User: The target is the addiction module component from Salegentibacter, possibly just one domain of it, and the binder is a 94-residue minibinder.

Target: MSTLELKNQVIDKLENADENLLKKVQATINDHEENKIVAHTVSGKPLTIKEYRAEVFKAERDIEQGRYYTTSELKTEMEKWKR

Starting design: SIKTLNDLLDYIIEVLEEFEDKEDGEIVYLRIILLRNGIIVPDVTVAVLMSKKGAEIFGEIAQEAIKEYEENNADDDDDDELIIGIVFPLSKLQ

Folding the sequences together gives this model.
Amino acid sequence: MSTLELKNQVIDKLENADENLLKKVQATINDHEENKIVAHTVSGKPLTIKEYRAEVFKAERDIEQGRYYTTSELKTEMEKWKR
Amino acid sequence: SIKTLNDLLDYIIEVLEEFEDKEDGEIVYLRIILLRNGIIVPDVTVAVLMSKKGAEIFGEIAQEAIKEYEENNADDDDDDELIIGIVFPLSKLQ
Repeated sequence: MSTLELKNQVIDKLENADENLLKKVQATINDHEENKIVAHTVSGKPLTIKEYRAEVFKAERDIEQGRYYTTSELKTEMEKWKR
Repeated sequence: SIKTLNDLLDYIIEVLEEFEDKEDGEIVYLRIILLRNGIIVPDVTVAVLMSKKGAEIFGEIAQEAIKEYEENNADDDDDDELIIGIVFPLSKLQ
């Protein structure tokens, strides 16, 4: 079965799905997207969207402890990123 | 038009400075991540003063700029990817 045929079968089944089934399908899709590898660290570790969100929480700890950049400091740092 | 990483970075800073509101803004945090060949090269946390509406508009403008950059560089295996997350301090109070 081709990917297109599978996609069409899923779409057909969803046309008659009730709200409870649609919520389960939505949750499955969201979980799949959250586990998709979107980055690697400097050491080469893969990152999912869930791991990216964990990095955001770490940034909140840094902010609470004063480890952050101002706009001016960011501007200077971004000059280092330029190619 | 936003064709290079340098164009994107210059534009992001320009827009950020435009929406910064040192008189009436509240603290807004940005998480900025540069991916180079899929590897996080720098990741930084930025604190700026913005109104809530200003931060939402900044986010929309930044997202559109990143999308334009990505579209102009879709066929380059060595593309840089810029990710910007906006974190409001009020999320800590919920």

How does this design sit?

Reply: Every structure and binding effect here is predicted; none of these binders has been made or tested. The binder's second strand pairs backbone to backbone with target Y69, through T45 and A47. Its first helix lies against target L74, K75 and M78, with salt bridges from D10 to target K82 and E17 to target K75. Binder L9, I32, L34, P42 and V44 surround target W81. This design is the reference until a mutant improves on it.

User: What does E20R+V44Q do to the binder?

Reply: It brings a large predicted loss. The mutant cannot be placed reliably on the target. In the reference, loop residue E20 hydrogen-bonds to target T71, and V44 rests against target Y69 and W81. Polar glutamine may suit that aromatic pocket poorly, though either edit could be responsible.

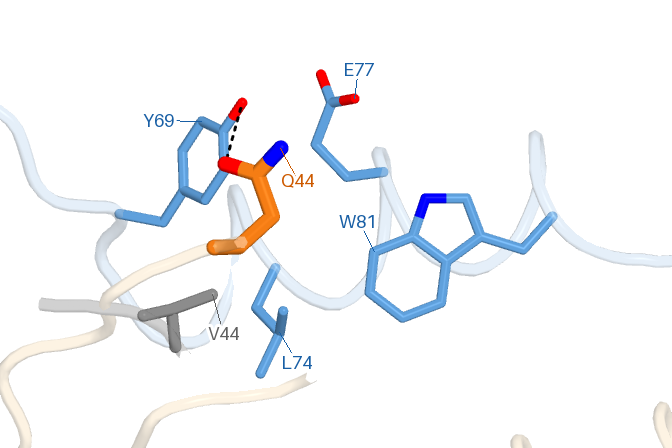
V44Q near target Y69, L74 and W81, with the old side chain gray, the new one orange and target residues blue. In every panel, a dashed line is a polar contact in that particular model; the text follows the consensus of the predictions, so the two can differ.

User: And L34I+T45I?

Reply: This pair is predicted to be damaging. Strand residue L34 normally touches target W81, while T45 meets target A59, I63 and Y68. The mutant's binding position is uncertain, so there are no new contacts to explain the loss.

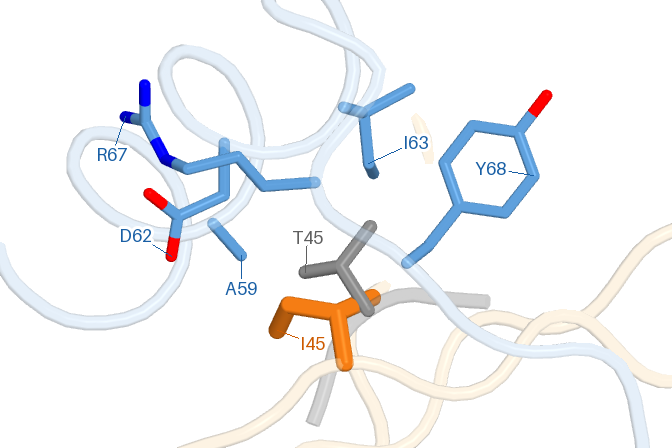
T45I beside target A59, I63 and Y68.

User: What about T45L+V87F?

Reply: That is a predicted gain, and it becomes the reference. L45 keeps threonine's contacts while offering them a more hydrophobic surface. On the third strand, V87 only grazes target V56 and E60, whereas F87 lies against target L47, Y52, E55 and V56. Binder Y29 and L90 also reach target E60, although R31 loses its salt bridge to target E55. Better nonpolar burial is a plausible cause, but the credit cannot be divided between the edits.

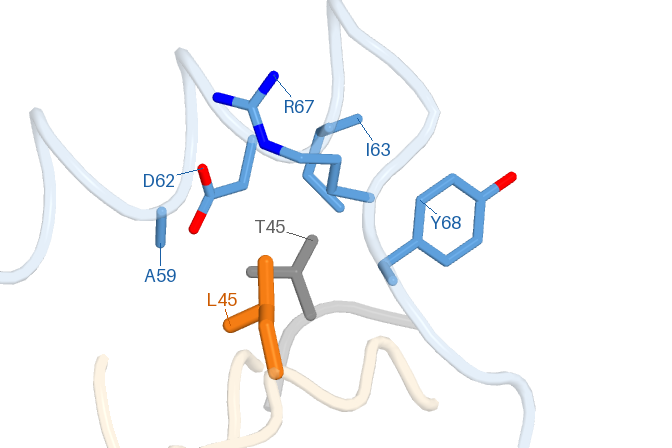
T45L among target A59, I63 and Y68.

User: How does A47L+Q63K fare on top of that?

Reply: It is predicted to be advantageous, so the reference now carries all four edits. Binder L47 retains the pairing with target Y69 and the contact with Y68, and extends to target I63. In the second helix, K63 still touches target V42 but lacks glutamine's hydrogen bond to its backbone. Elsewhere, binder Y29 and D78 gain hydrogen bonds to target E60 and R83, while L90 leaves E60. The leucine's extra reach may help, though it is not tried alone.

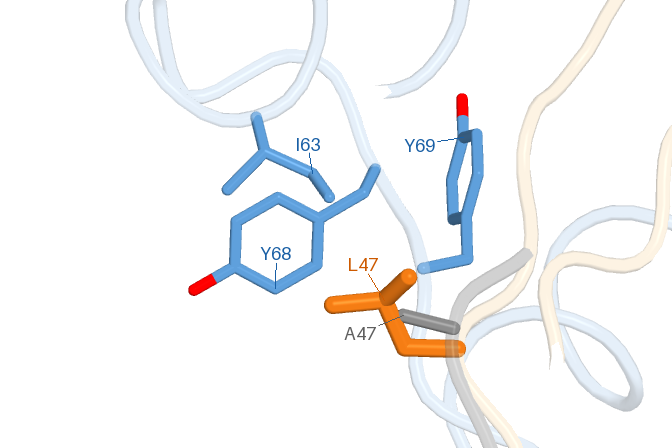
A47L next to target I63, Y68 and Y69.

User: What happens with L45I+G59F?

Reply: The predicted loss is large. I45 keeps the strand pairing but trades target Y68 for D62. F59, in the second helix, covers target H40, T41 and V42, where glycine hardly reaches V42. Binder R31 switches its salt bridge from target D62 to E55, hinting at a shifted fit. The added contact evidently does not compensate.

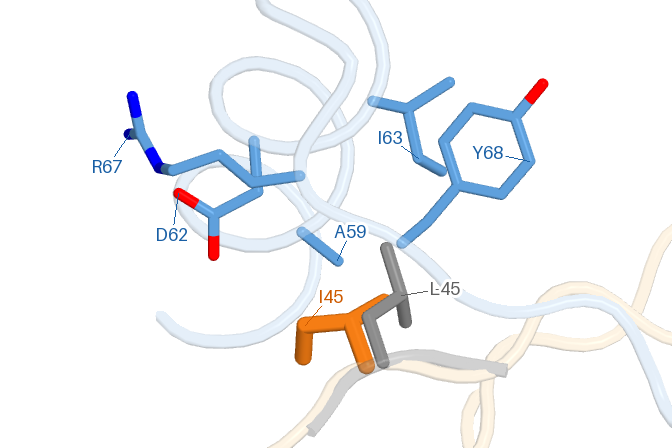
L45I with target A59, D62, I63 and Y68.

User: And F87M+P89V?

Reply: This mutant is predicted to be very damaging, and it has no dependable bound arrangement. Flexible methionine may not replace the flat ring against target Y52 and V56. P89 only brushes the target, but removing a proline could loosen its loop.

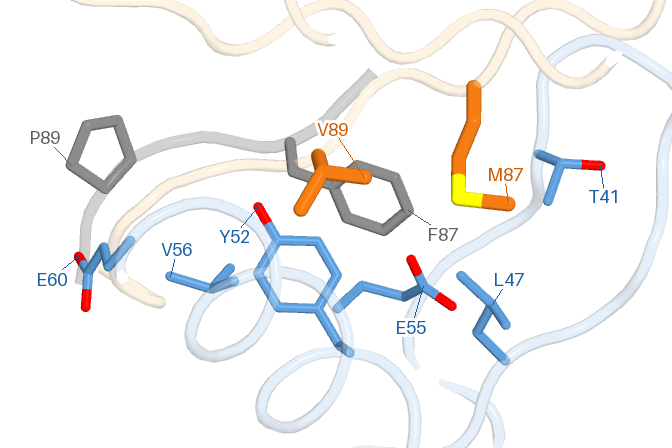
F87M+P89V laid onto the reference pose, near target L47, Y52, V56 and E60.

User: What does I13E+P42Y change?

Reply: A large loss is predicted. In the first helix, I13 contacts target L74 and K75; E13 gives up L74 and sits near the like-charged target E79. Y42, on the second strand, touches target W81 just as proline does. An acid in a hydrophobic seam is a likely liability, although the tyrosine could contribute.

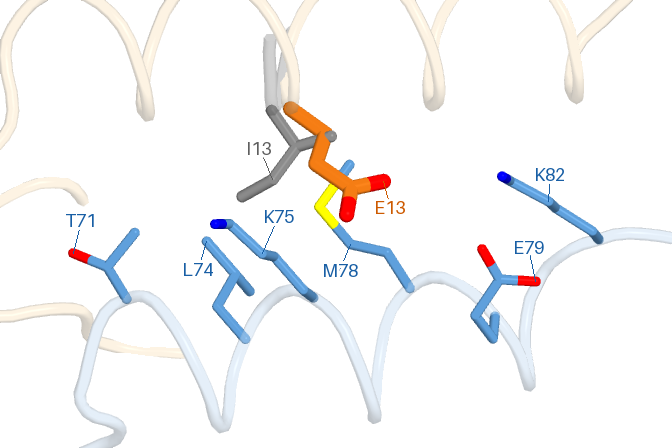
I13E facing target L74, K75 and E79.

User: How about K63W+D80W?

Reply: Together they are predicted to be strongly damaging. Binder W63 meets target S43 instead of V42. On the third strand, W80 lies against target R83 but cannot form aspartate's salt bridge. Binder R36 also loses its hold on target W81 and R83, so the bulky rings may disturb their neighbors.

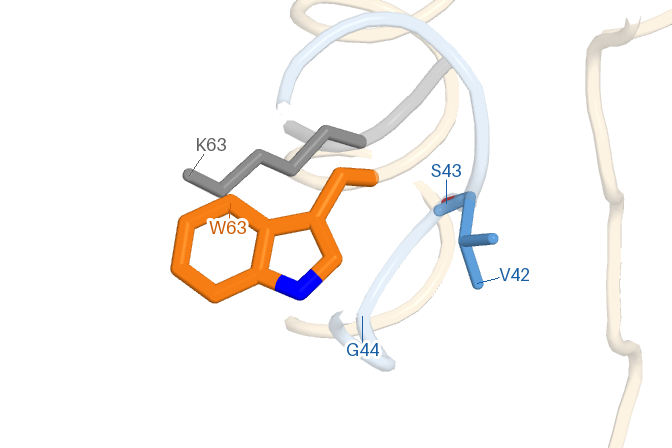
K63W near target V42, S43 and G44.

User: What is the outcome for I84V+P89D?

Reply: It is a large predicted loss. I84, on the third strand, holds target V42 through both packing and a backbone hydrogen bond. Neither V84 nor D89 maintains a consistent target contact, and binder Y29 loses target E60. This side of the interface seems to loosen, perhaps from the shorter side chain or the missing proline.

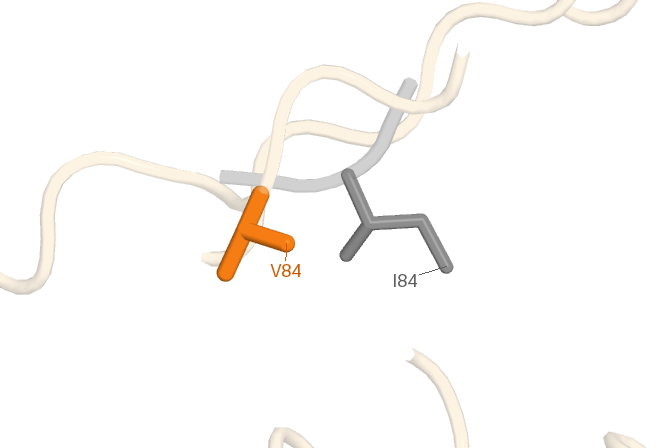
I84V, with the old binder laid onto the new pose and no target residue close enough to draw.

User: And N6R+V48L?

Reply: The prediction is a heavy loss, with no trustworthy placement on the target. In the reference's first helix, N6 touches target K82 and hydrogen-bonds to the backbone of R83, so arginine would add positive charge beside two basic residues. V48 scarcely meets target T71, and leucine's effect there is unclear.

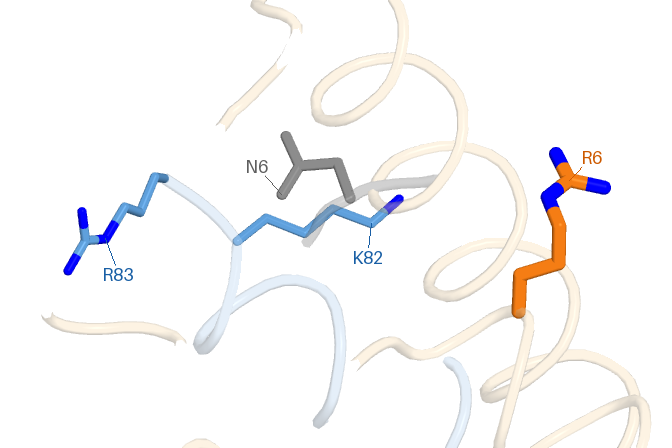
N6R laid onto the reference pose, beside target K82 and R83.

User: What comes of L9V+L45A?

Reply: These edits are predicted to be highly damaging. V9 keeps target M78 and K82 but no longer reaches W81. A45 preserves the strand pairing and the contact with target Y68 while losing A59 and I63. Both smaller side chains probably leave hydrophobic surface uncovered, despite a few new contacts elsewhere.

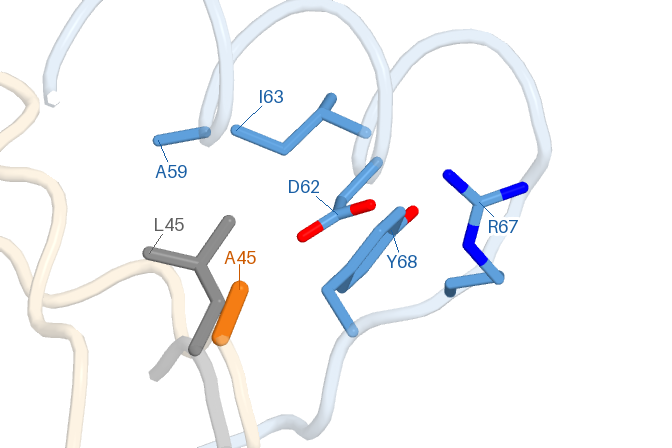
L45A opposite target A59, I63 and Y68.

User: What about Y29W+D78E?

Reply: That gives a large predicted loss. On the first strand, W29 covers the same target V56, A59, E60 and I63 as tyrosine, but drops the hydrogen bond to E60. Loop residue E78 exchanges a backbone hydrogen bond with target R83 for packing and a salt bridge. The lost hydrogen bonds may matter, but these modest changes do not fully explain the result.

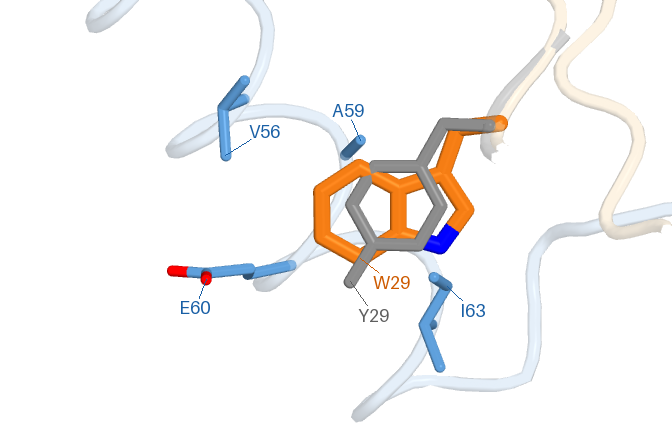
Y29W against target V56, A59, E60 and I63.

User: How does N6Q+F87L do?

Reply: It is predicted to be severely damaging, and how it would bind is unresolved. The longer glutamine may miss N6's hydrogen bond to target R83. Leucine, like methionine, lacks the ring that F87 sets against target Y52 and V56. Either could account for the loss.

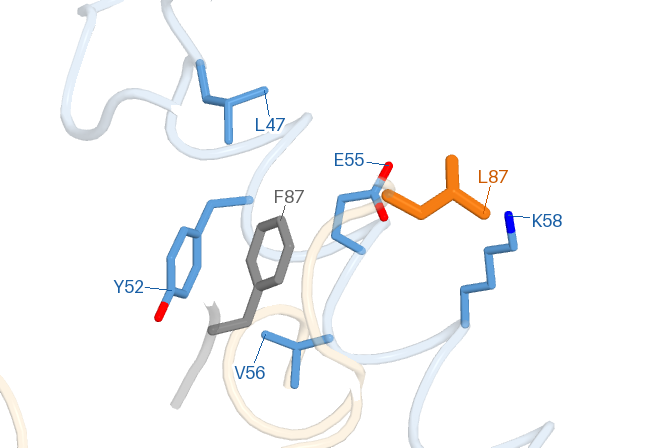
F87L laid onto the reference pose, near target L47, Y52, E55 and V56.

User: And F88M+L90V?

Reply: Here the predicted loss is large. Both sit in the loop after the third strand. M88 retains the backbone hydrogen bond to target Y52, while V90 keeps target V56 but exchanges F57 for E60. Binder Y29 and D78 lose their hydrogen bonds to the target. Less hydrophobic cover on F57 is one possible cause.

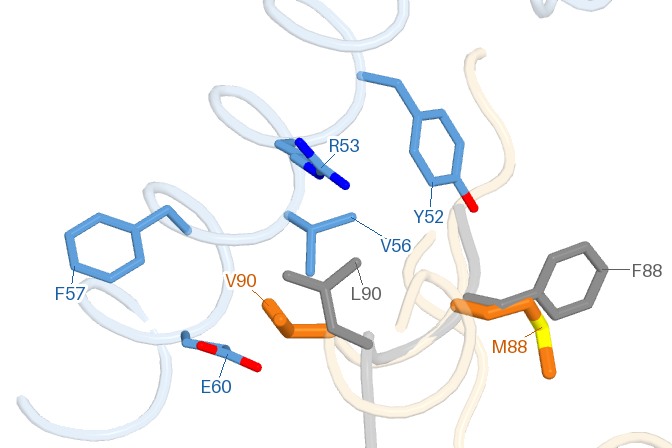
F88M+L90V near target Y52, V56, F57 and E60.

User: What does E20W+V44S do?

Reply: The pair is predicted to be very damaging. W20 touches target T71 without glutamate's hydrogen bond, and binder L16 loses T71 too. S44 still meets target W81 but not Y69. As with glutamine, a polar residue may fit this pocket badly, though both mutants also alter E20.

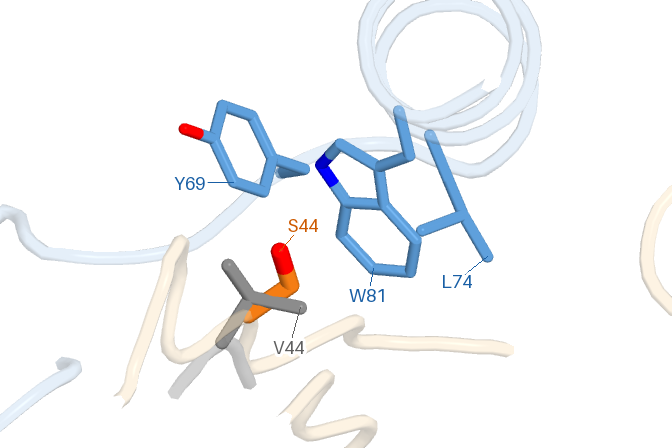
V44S with target Y69, L74 and W81.

User: How about I83F+F87Y?

Reply: This mutant is predicted to be tolerated, with essentially no change, so the reference stands. On the third strand, F83 only skims target S43, as isoleucine does. Y87 reproduces phenylalanine's contacts with target L47, Y52, E55 and V56, suggesting that either ring serves.

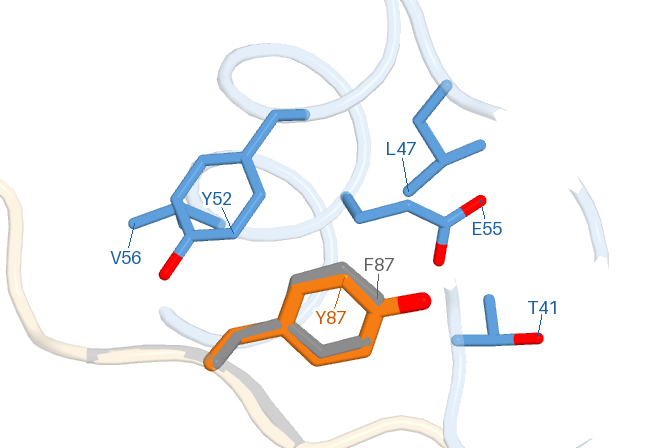
F87Y beside target L47, Y52, E55 and V56.

User: Which design is best overall, and what does this target want?

Reply: The best carries T45L+A47L+Q63K+V87F. It is a large predicted gain over the start, with a confidently modelled interface.

Final design: SIKTLNDLLDYIIEVLEEFEDKEDGEIVYLRIILLRNGIIVPDVLVLVLMSKKGAEIFGEIAKEAIKEYEENNADDDDDDELIIGIFFPLSKLQ

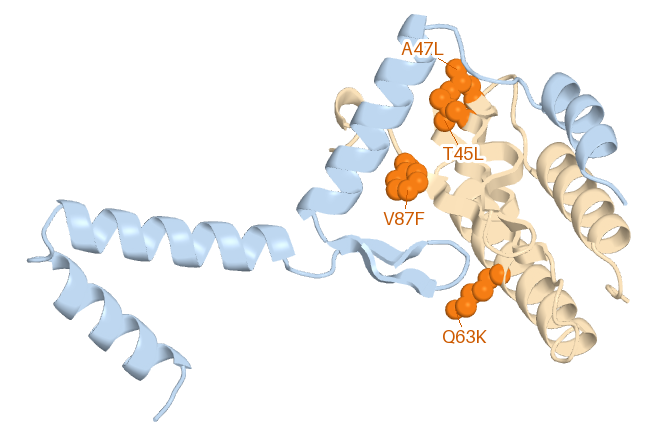
The final complex, target pale blue and binder pale orange, with side chains that differ from the start as orange spheres.

The predictions favor a binder strand paired with target Y69, carrying leucines at positions 45 and 47 to cover target I63 and Y68. They also favor phenylalanine or tyrosine at binder 87, against target Y52 and V56. Hydrophobic binder residues L9, I13 and V44 meet the patch of target Y69, L74, M78 and W81, while I84 holds target V42 and L90 covers target F57.

Around this core, the favored design keeps hydrogen bonds from binder N6 to target R83, E20 to target T71 and Y29 to target E60, with acidic D10, E17 and D80 facing the target's basic side chains.

Every mutant combines two edits, so individual blame remains an inference. Still, the predictions argue against polar or charged residues in the hydrophobic patches, shortening well-packed side chains, isoleucine at binder 45, dropping the ring at 87, and trading hydrogen bonds or salt bridges for bulk.